User: The target is a BppU N-terminal domain-containing protein from Desulfosporosinus.

Target sequence: MPYLTTGLIDNTTVERVRQSSRLTVEISNKDTSTVAIQIEGFLQSGTTKVKYVDEFFTLAAGTVELRTYYVQFDAYEFQFFVSSQFVDVSAWGKDVAGKITTAFRIIVEEVI

Starting minibinder: MDLEELKKKLSEEKEFEILIFKYLEDKGKLFIRLRVKRNGKKAAVMAIVRENGKARVIVWDRNSGDYESEEVDVENLIDAIKKLVKKILQ

A model of the two together, with the target as the first chain:
């Protein structure tokens, strides 16, 4: 079953300006039945990751879920556990004005 | 709990079908996907066992989307699955 991650994302301030304030995540269920989704979000503290998001939900067949998360940290990572290989996850970093500052195509990592 | 012991206990449940049992070494988590059949009905199960010995388990009906979830100690995982399946499938 797919495990997906953004990996560790650098969001360190540049000239005292942080690139992204929010991360928008789009989850699309392209399966023919209801799927389950677990989302874990982490911020980096020193050499360790600290979990600050722990959410789960089901998603009906053929539907899309949008969620937005605070990411004003120097580094963060989101991990997604999905019950079907037919779930797509996309994510975008946005600044306070809603301008897209970074875009991720999350690589499906097959769980064998 | 030993991962092989857990897998064996899951396999011994006649109503459980293991679809995935995969330890994610780089994350220190065990991902489990089951189908549970009871009284001619089916329930879907996803469980994530974390390093601290806690397991998040979700049971849902793939047609209706009704679900139940619980965080339990991994030693109670099988009992939690049975309890949540009973709630979902009545």
């Amino acid at each position: 079953m797919p495990y997906l991650t953004t990996g560790l994302i650098d969001n360190t301030t540049v000239e005292r300006v942080r690139q992204s304030s929010r991360l928008t995540v789009e989850i699309s269920n392209k399966d023919t039945s209801t799927v389950a989704i677990q989302i874990e979000g982490f911020l980096q503290s020193g050499t360790t990751k600290v979990k600050y998001v722990d959410e789960f939900f089901t998603l009906a067949a053929g539907t899309v879920e949008l969620r937005t998360y605070y990411v004003q940290f120097d580094a963060y990572e989101f991990q997604f556990f999905v019950s079907s290989q037919f779930v797509d996850v996309s994510a975008w970093g946005k600044d306070v004005a809603g301008k897209i500052t970074t875009a991720f195509r999350i690589i499906v990592e097959e769980v064998i | 709990m030993d991962l092989e012991e857990l897998k064996k206990k899951l396999s011994e449940e006649k109503e459980f079908e293991i679809l995935i049992f995969k330890y994610l070494e780089d994350k220190g988590k065990l991902f489990i996907r089951l189908r549970v059949k009871r009284n001619g009905k089916k329930a879907a199960v996803m469980a994530i066992v974390r390093e601290n010995g806690k397991a998040r388990v979700i049971v849902w009906d793939r047609n209706s989307g009704d679900y139940e979830s619980e965080e339990v100690d991994v030693e109670n995982l099988i009992d939690a699955i049975k309890k949540l399946v009973k709630k979902i499938l009545q």

How does this design sit?

Expert: It lays its strands across the target's strands. Binder W60 rests on target T34, V35, A36, T58 and S83. Binder K29, F31 and I48 surround target F81, while binder R56, I58 and Y67 meet target F56. All structures and outcomes here are computed, with nothing measured in a lab.

User: With that as the reference, which way does Y67R push binding?

Expert: Downward, by prediction. Y67, on binder strand 5, lies against target F56 and T58, and arginine leaves no reliable pose. Losing the ring is a plausible cause.

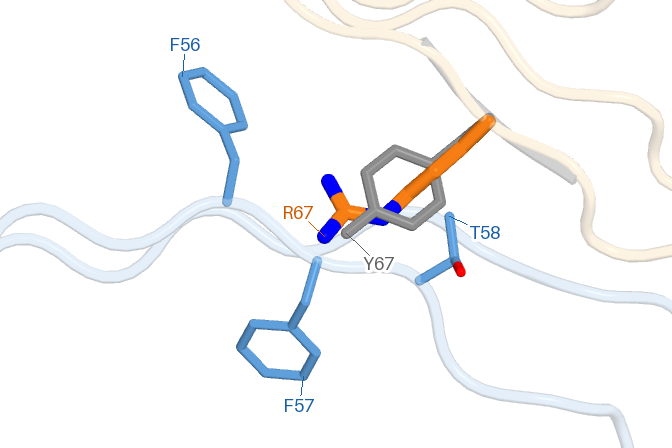
Y67R beside target F56, F57 and T58, with the old side chain gray, the new one orange and target residues blue. Here and below, any dashes link polar atoms that lie close in one sampled model; the text counts only contacts that most of the models share.

User: True or false: R56D binds about as well as the reference?

Expert: False; it is predicted to bind far worse. R56, on binder strand 4, leans on target F56, and the variant cannot be placed with confidence. Aspartate may be too short for that packing, and nearby target D54 may repel it.

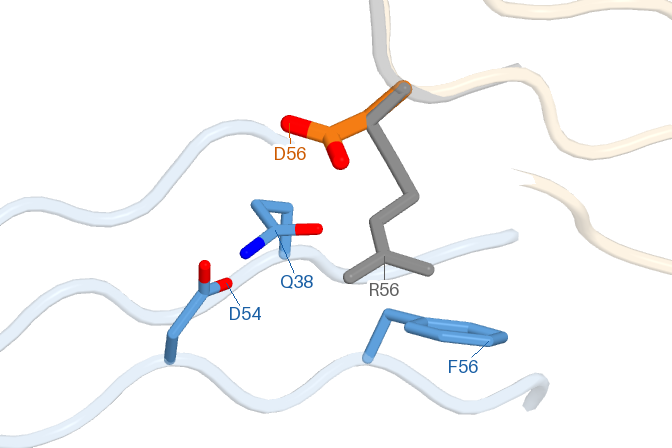
R56D, laid onto the earlier design's pose, near target Q38, D54 and F56.

User: How would you sort Y67Q: stronger, weaker or unchanged?

Expert: Weaker, as modelled. Glutamine hydrogen-bonds to the side chain and backbone of target T58 but gives up target F56, and binder G65 loses its backbone bond to T58. As with arginine, a polar side chain seems a poor substitute for the ring.

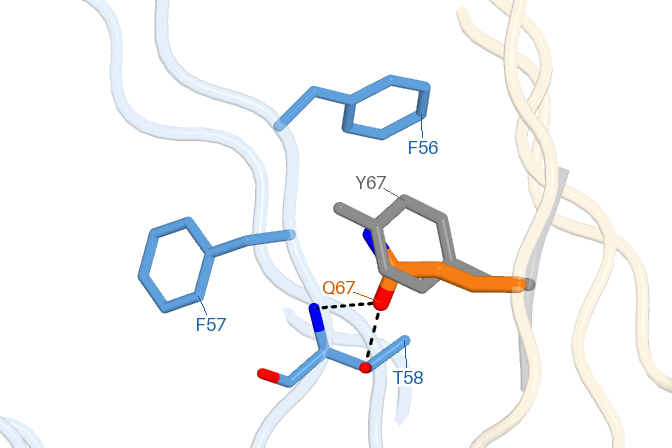
Y67Q with target F56, F57 and T58.

User: Is M46Y a favourable substitution?

Expert: No, it is predicted to be unfavourable. M46, on binder strand 3, touches target A36 and S83. Tyrosine yields no trustworthy pose, perhaps because its rigid ring cannot fit where flexible methionine does.

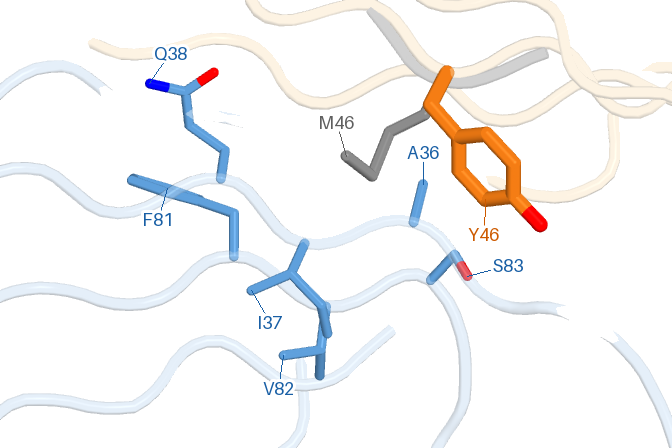
M46Y, overlaid on the earlier pose, among target A36, Q38, F81 and S83.

User: Would K27V make the binder better?

Expert: Probably, yes; predicted binding improves, and this becomes the reference. The binder's loop lysine pairs with target E77 but also sits near the like charge of target K49. Valine keeps the contact with target Y3 and adds target Q79. Extra packing and less repulsion may outweigh the lost salt bridge.

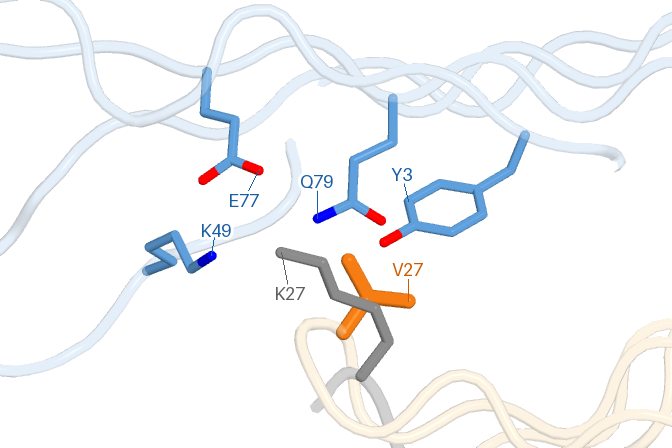
K27V with target Y3, K49, E77 and Q79.

User: Does W60L leave binding better or worse than the new reference?

Expert: Far worse, in the prediction. Leucine, on binder strand 4, still touches target T34, V35 and A36, but loses T58, S83 and the hydrogen bond to the T34 backbone. Tryptophan's broad ring and NH donor both appear useful.

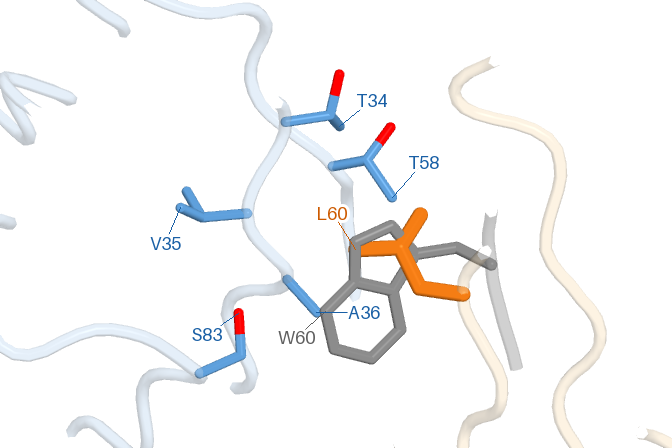
W60L against target T34, V35, A36, T58 and S83.

User: In which direction does L24M+D26K+R56K+I58L move binding?

Expert: Upward, as computed, so all four enter the reference. Binder M24 keeps leucine's contacts with target Y3 and F81. Binder K26 trades target Y3 for a salt bridge to target E109. Binder K56 retains target F56 and the salt bridge that arginine makes to target D54 in the reference, adding target Q38. Binder L58 keeps target F56 and exchanges A36 for F57. No single substitution can take the credit.

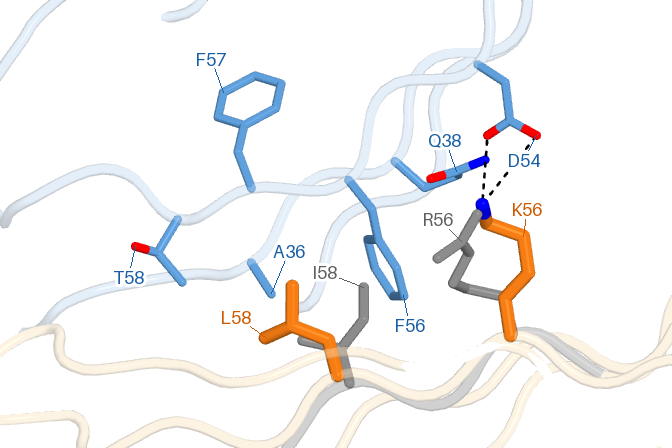
R56K+I58L with target A36, Q38, D54, F56 and F57.

User: K56T and the reference bind about equally: true or false?

Expert: False; the variant is expected to bind worse. Threonine still touches target Q38 and F56 but loses the salt bridge to D54, and binder M46 and L58 slip off target F56. Together with the aspartate result, this suggests the position needs a long, positive side chain.

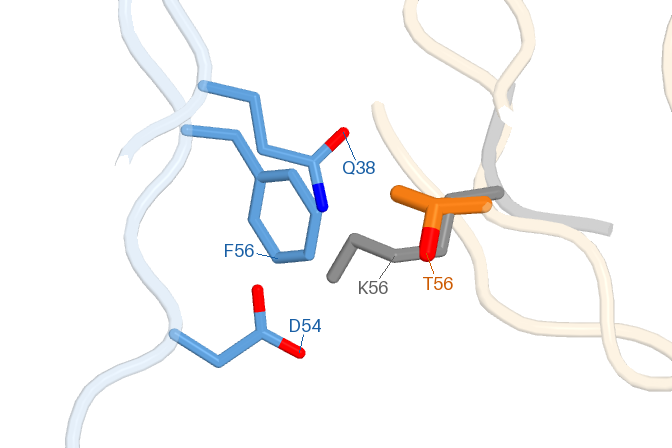
K56T near target Q38, D54 and F56.

User: Does M46T belong under stronger, weaker or no change?

Expert: Much weaker, by prediction. In the reference, binder M46 reaches target A36, I37, F56, F81 and S83, whereas threonine makes no lasting contact. With tyrosine also faring poorly, the site seems to need both reach and flexibility.

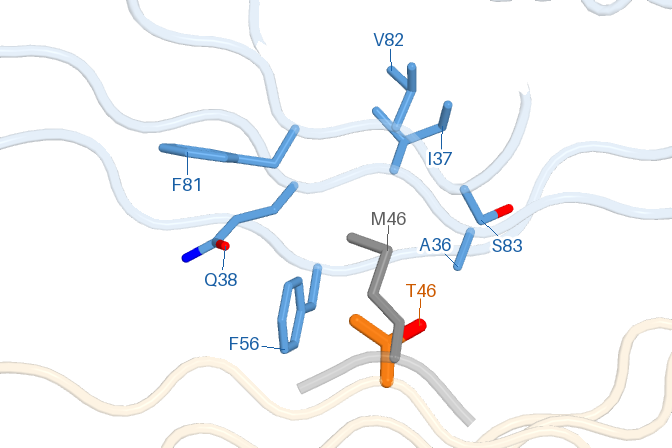
M46T among target A36, I37, F56, F81 and S83.

User: Could you say whether R50E+W60N+R62H+Y67F is favourable?

Expert: It is predicted to be strongly unfavourable. In the reference, binder R50 sits near target K51, binder W60 and R62 hydrogen-bond to target T34, and binder Y67 touches target F57 and T58. The variant has no dependable pose. Given W60L, losing tryptophan is a suspect, but this step cannot separate the four.

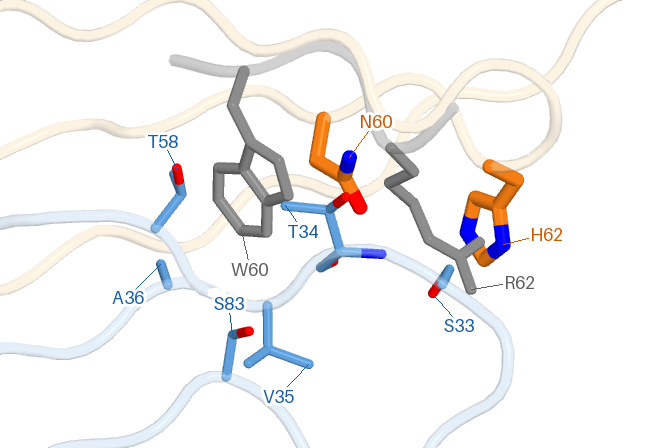
W60N+R62H with target S33, T34, V35, A36, T58 and S83.

User: Would M24E improve the binder?

Expert: Probably not; modelled binding is worse. M24, on binder strand 1, contacts target Y3 and F81, and glutamate keeps only Y3. A carboxylate is likely a poor partner for this aromatic patch.

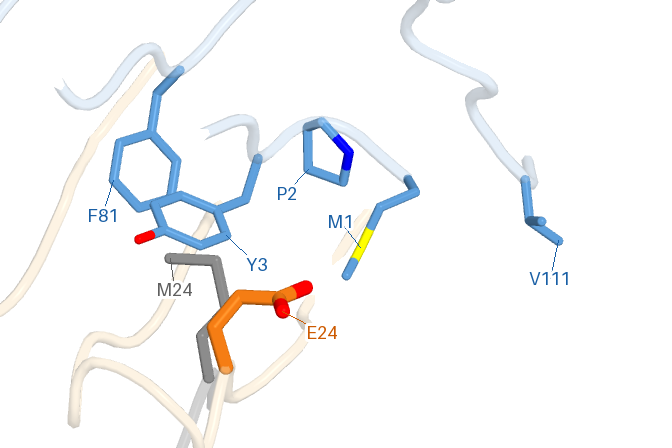
M24E near target M1, Y3 and F81.

User: Tell me whether L58E binds better or worse than the reference.

Expert: Much worse, as computed. L58, on binder strand 4, nestles against target F56 and F57, and glutamate leaves the pose uncertain. The cost of burying a charge against those residues could explain it.

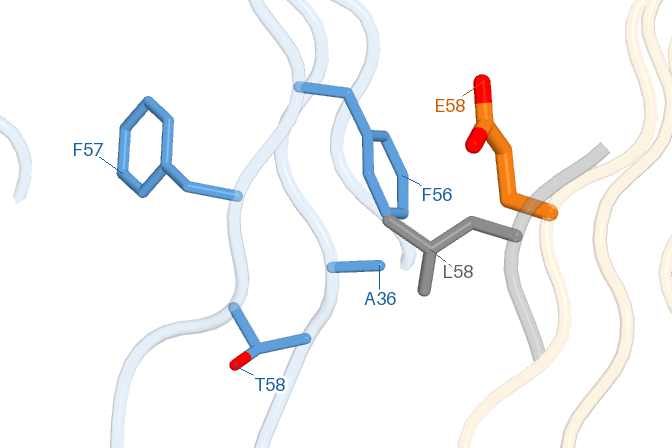
L58E with target A36, F56, F57 and T58.

User: Where does R50Y push binding?

Expert: Upward, by prediction, making it the reference. R50, on binder strand 3, forms a salt bridge with target E40 in the starting design, but by this step it only sits near positive target K51. Tyrosine removes that like-charge pairing, hydrogen-bonds to target Q38 and E40, and rests against E40. Both the relief and the new contacts may help.

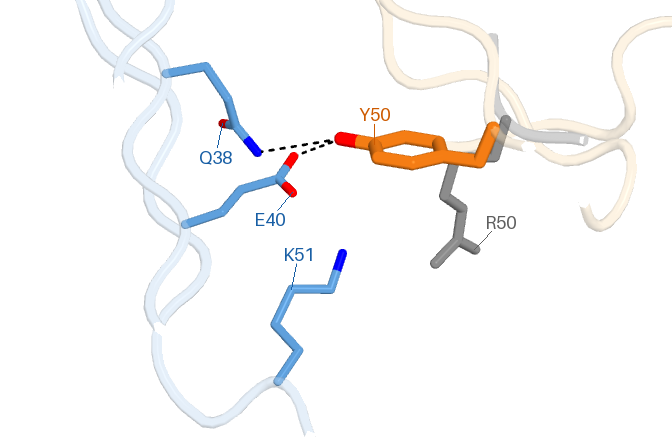
R50Y with target Q38, E40 and K51.

User: Claim: K22I binds about as well as this reference. True or false?

Expert: True; predicted binding is about equal, so the reference stays. K22, on binder strand 1, has no stable contact in the reference, while isoleucine reaches target I112. Elsewhere, binder V27 loses target Q79 and F81, so gains and losses may cancel.

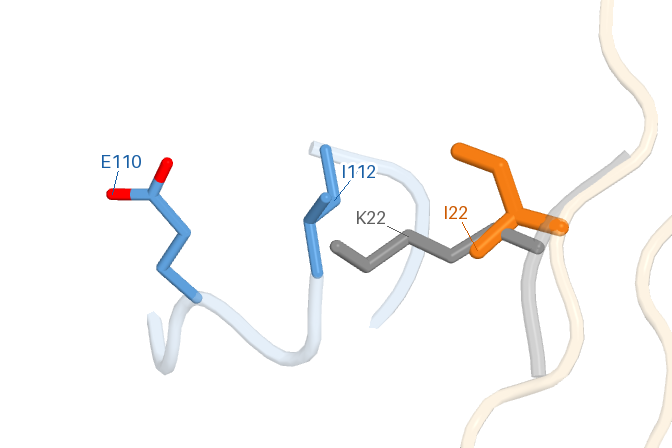
K22I near target E110 and I112.

User: Which bin fits M24G+F31K+R62L+G65Y: stronger, weaker or unchanged?

Expert: Far weaker, as modelled. In the reference, binder M24 and F31 cover target F81, binder R62 holds target S33 and T34, and binder G65 only grazes target T34 and T58. No convincing pose emerges for the variant. Lost hydrophobic packing or crowding by tyrosine could contribute, but neither is isolated.

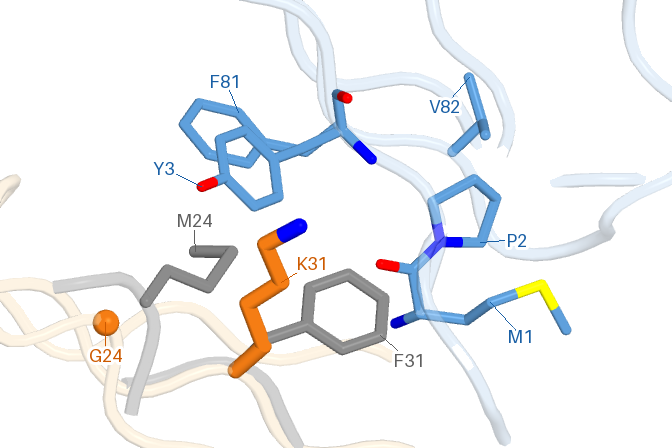
M24G+F31K, laid onto the earlier pose, near target M1, Y3 and F81.

User: Is R62V favourable for binding?

Expert: It is predicted to be neutral and is not carried forward. In this binder loop, valine loses arginine's contacts with target S33 but keeps the backbone hydrogen bonds to target T34. The main chain seems to matter more here than the side chain.

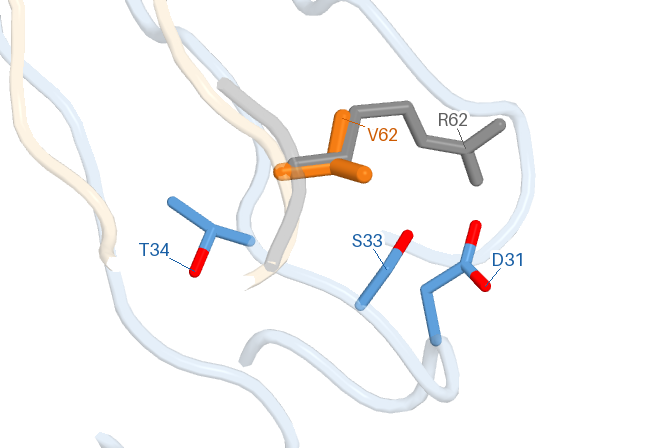
R62V with target D31, S33 and T34.

User: Which design is best overall?

Expert: The one carrying L24M+D26K+K27V+R50Y+R56K+I58L, which is predicted to bind far better than the start.

Its sequence: MDLEELKKKLSEEKEFEILIFKYMEKVGKLFIRLRVKRNGKKAAVMAIVYENGKAKVLVWDRNSGDYESEEVDVENLIDAIKKLVKKILQ

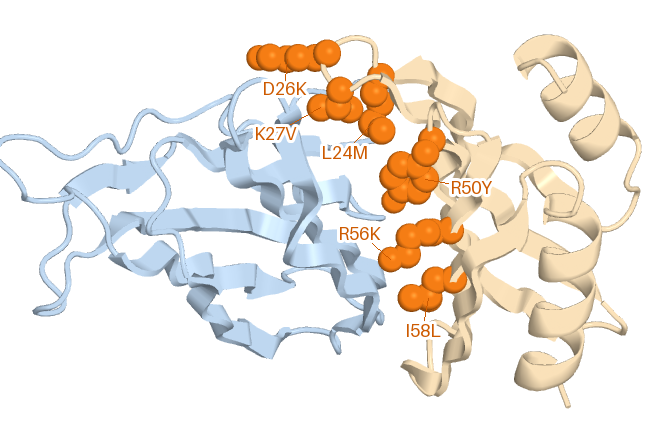
The whole final complex, with the target pale blue, the binder pale orange and side chains that differ from the start as orange spheres.

User: What does this target want from a binder?

Expert: The predictions favor a hydrophobic centre: tryptophan at binder position 60 over target T34 to A36, flexible methionine at binder 46, and a nonpolar side chain at binder 58 against target F56. They also favor tyrosine at binder 67 beside target T58, and nonpolar residues at binder 24 and 27 by target Y3 and F81.

Around that centre, they favor a long, positive side chain at binder 56 for target D54, and tyrosine at binder 50 for target Q38 and E40. Binder positions 22 and 62 each tolerate the nonpolar replacement tried alone. The predictions argue against shrinking binder W60, making binder M46 short or bulky, replacing the ring at binder 67 with a polar chain, and placing acidic residues at binder 24, 56 or 58.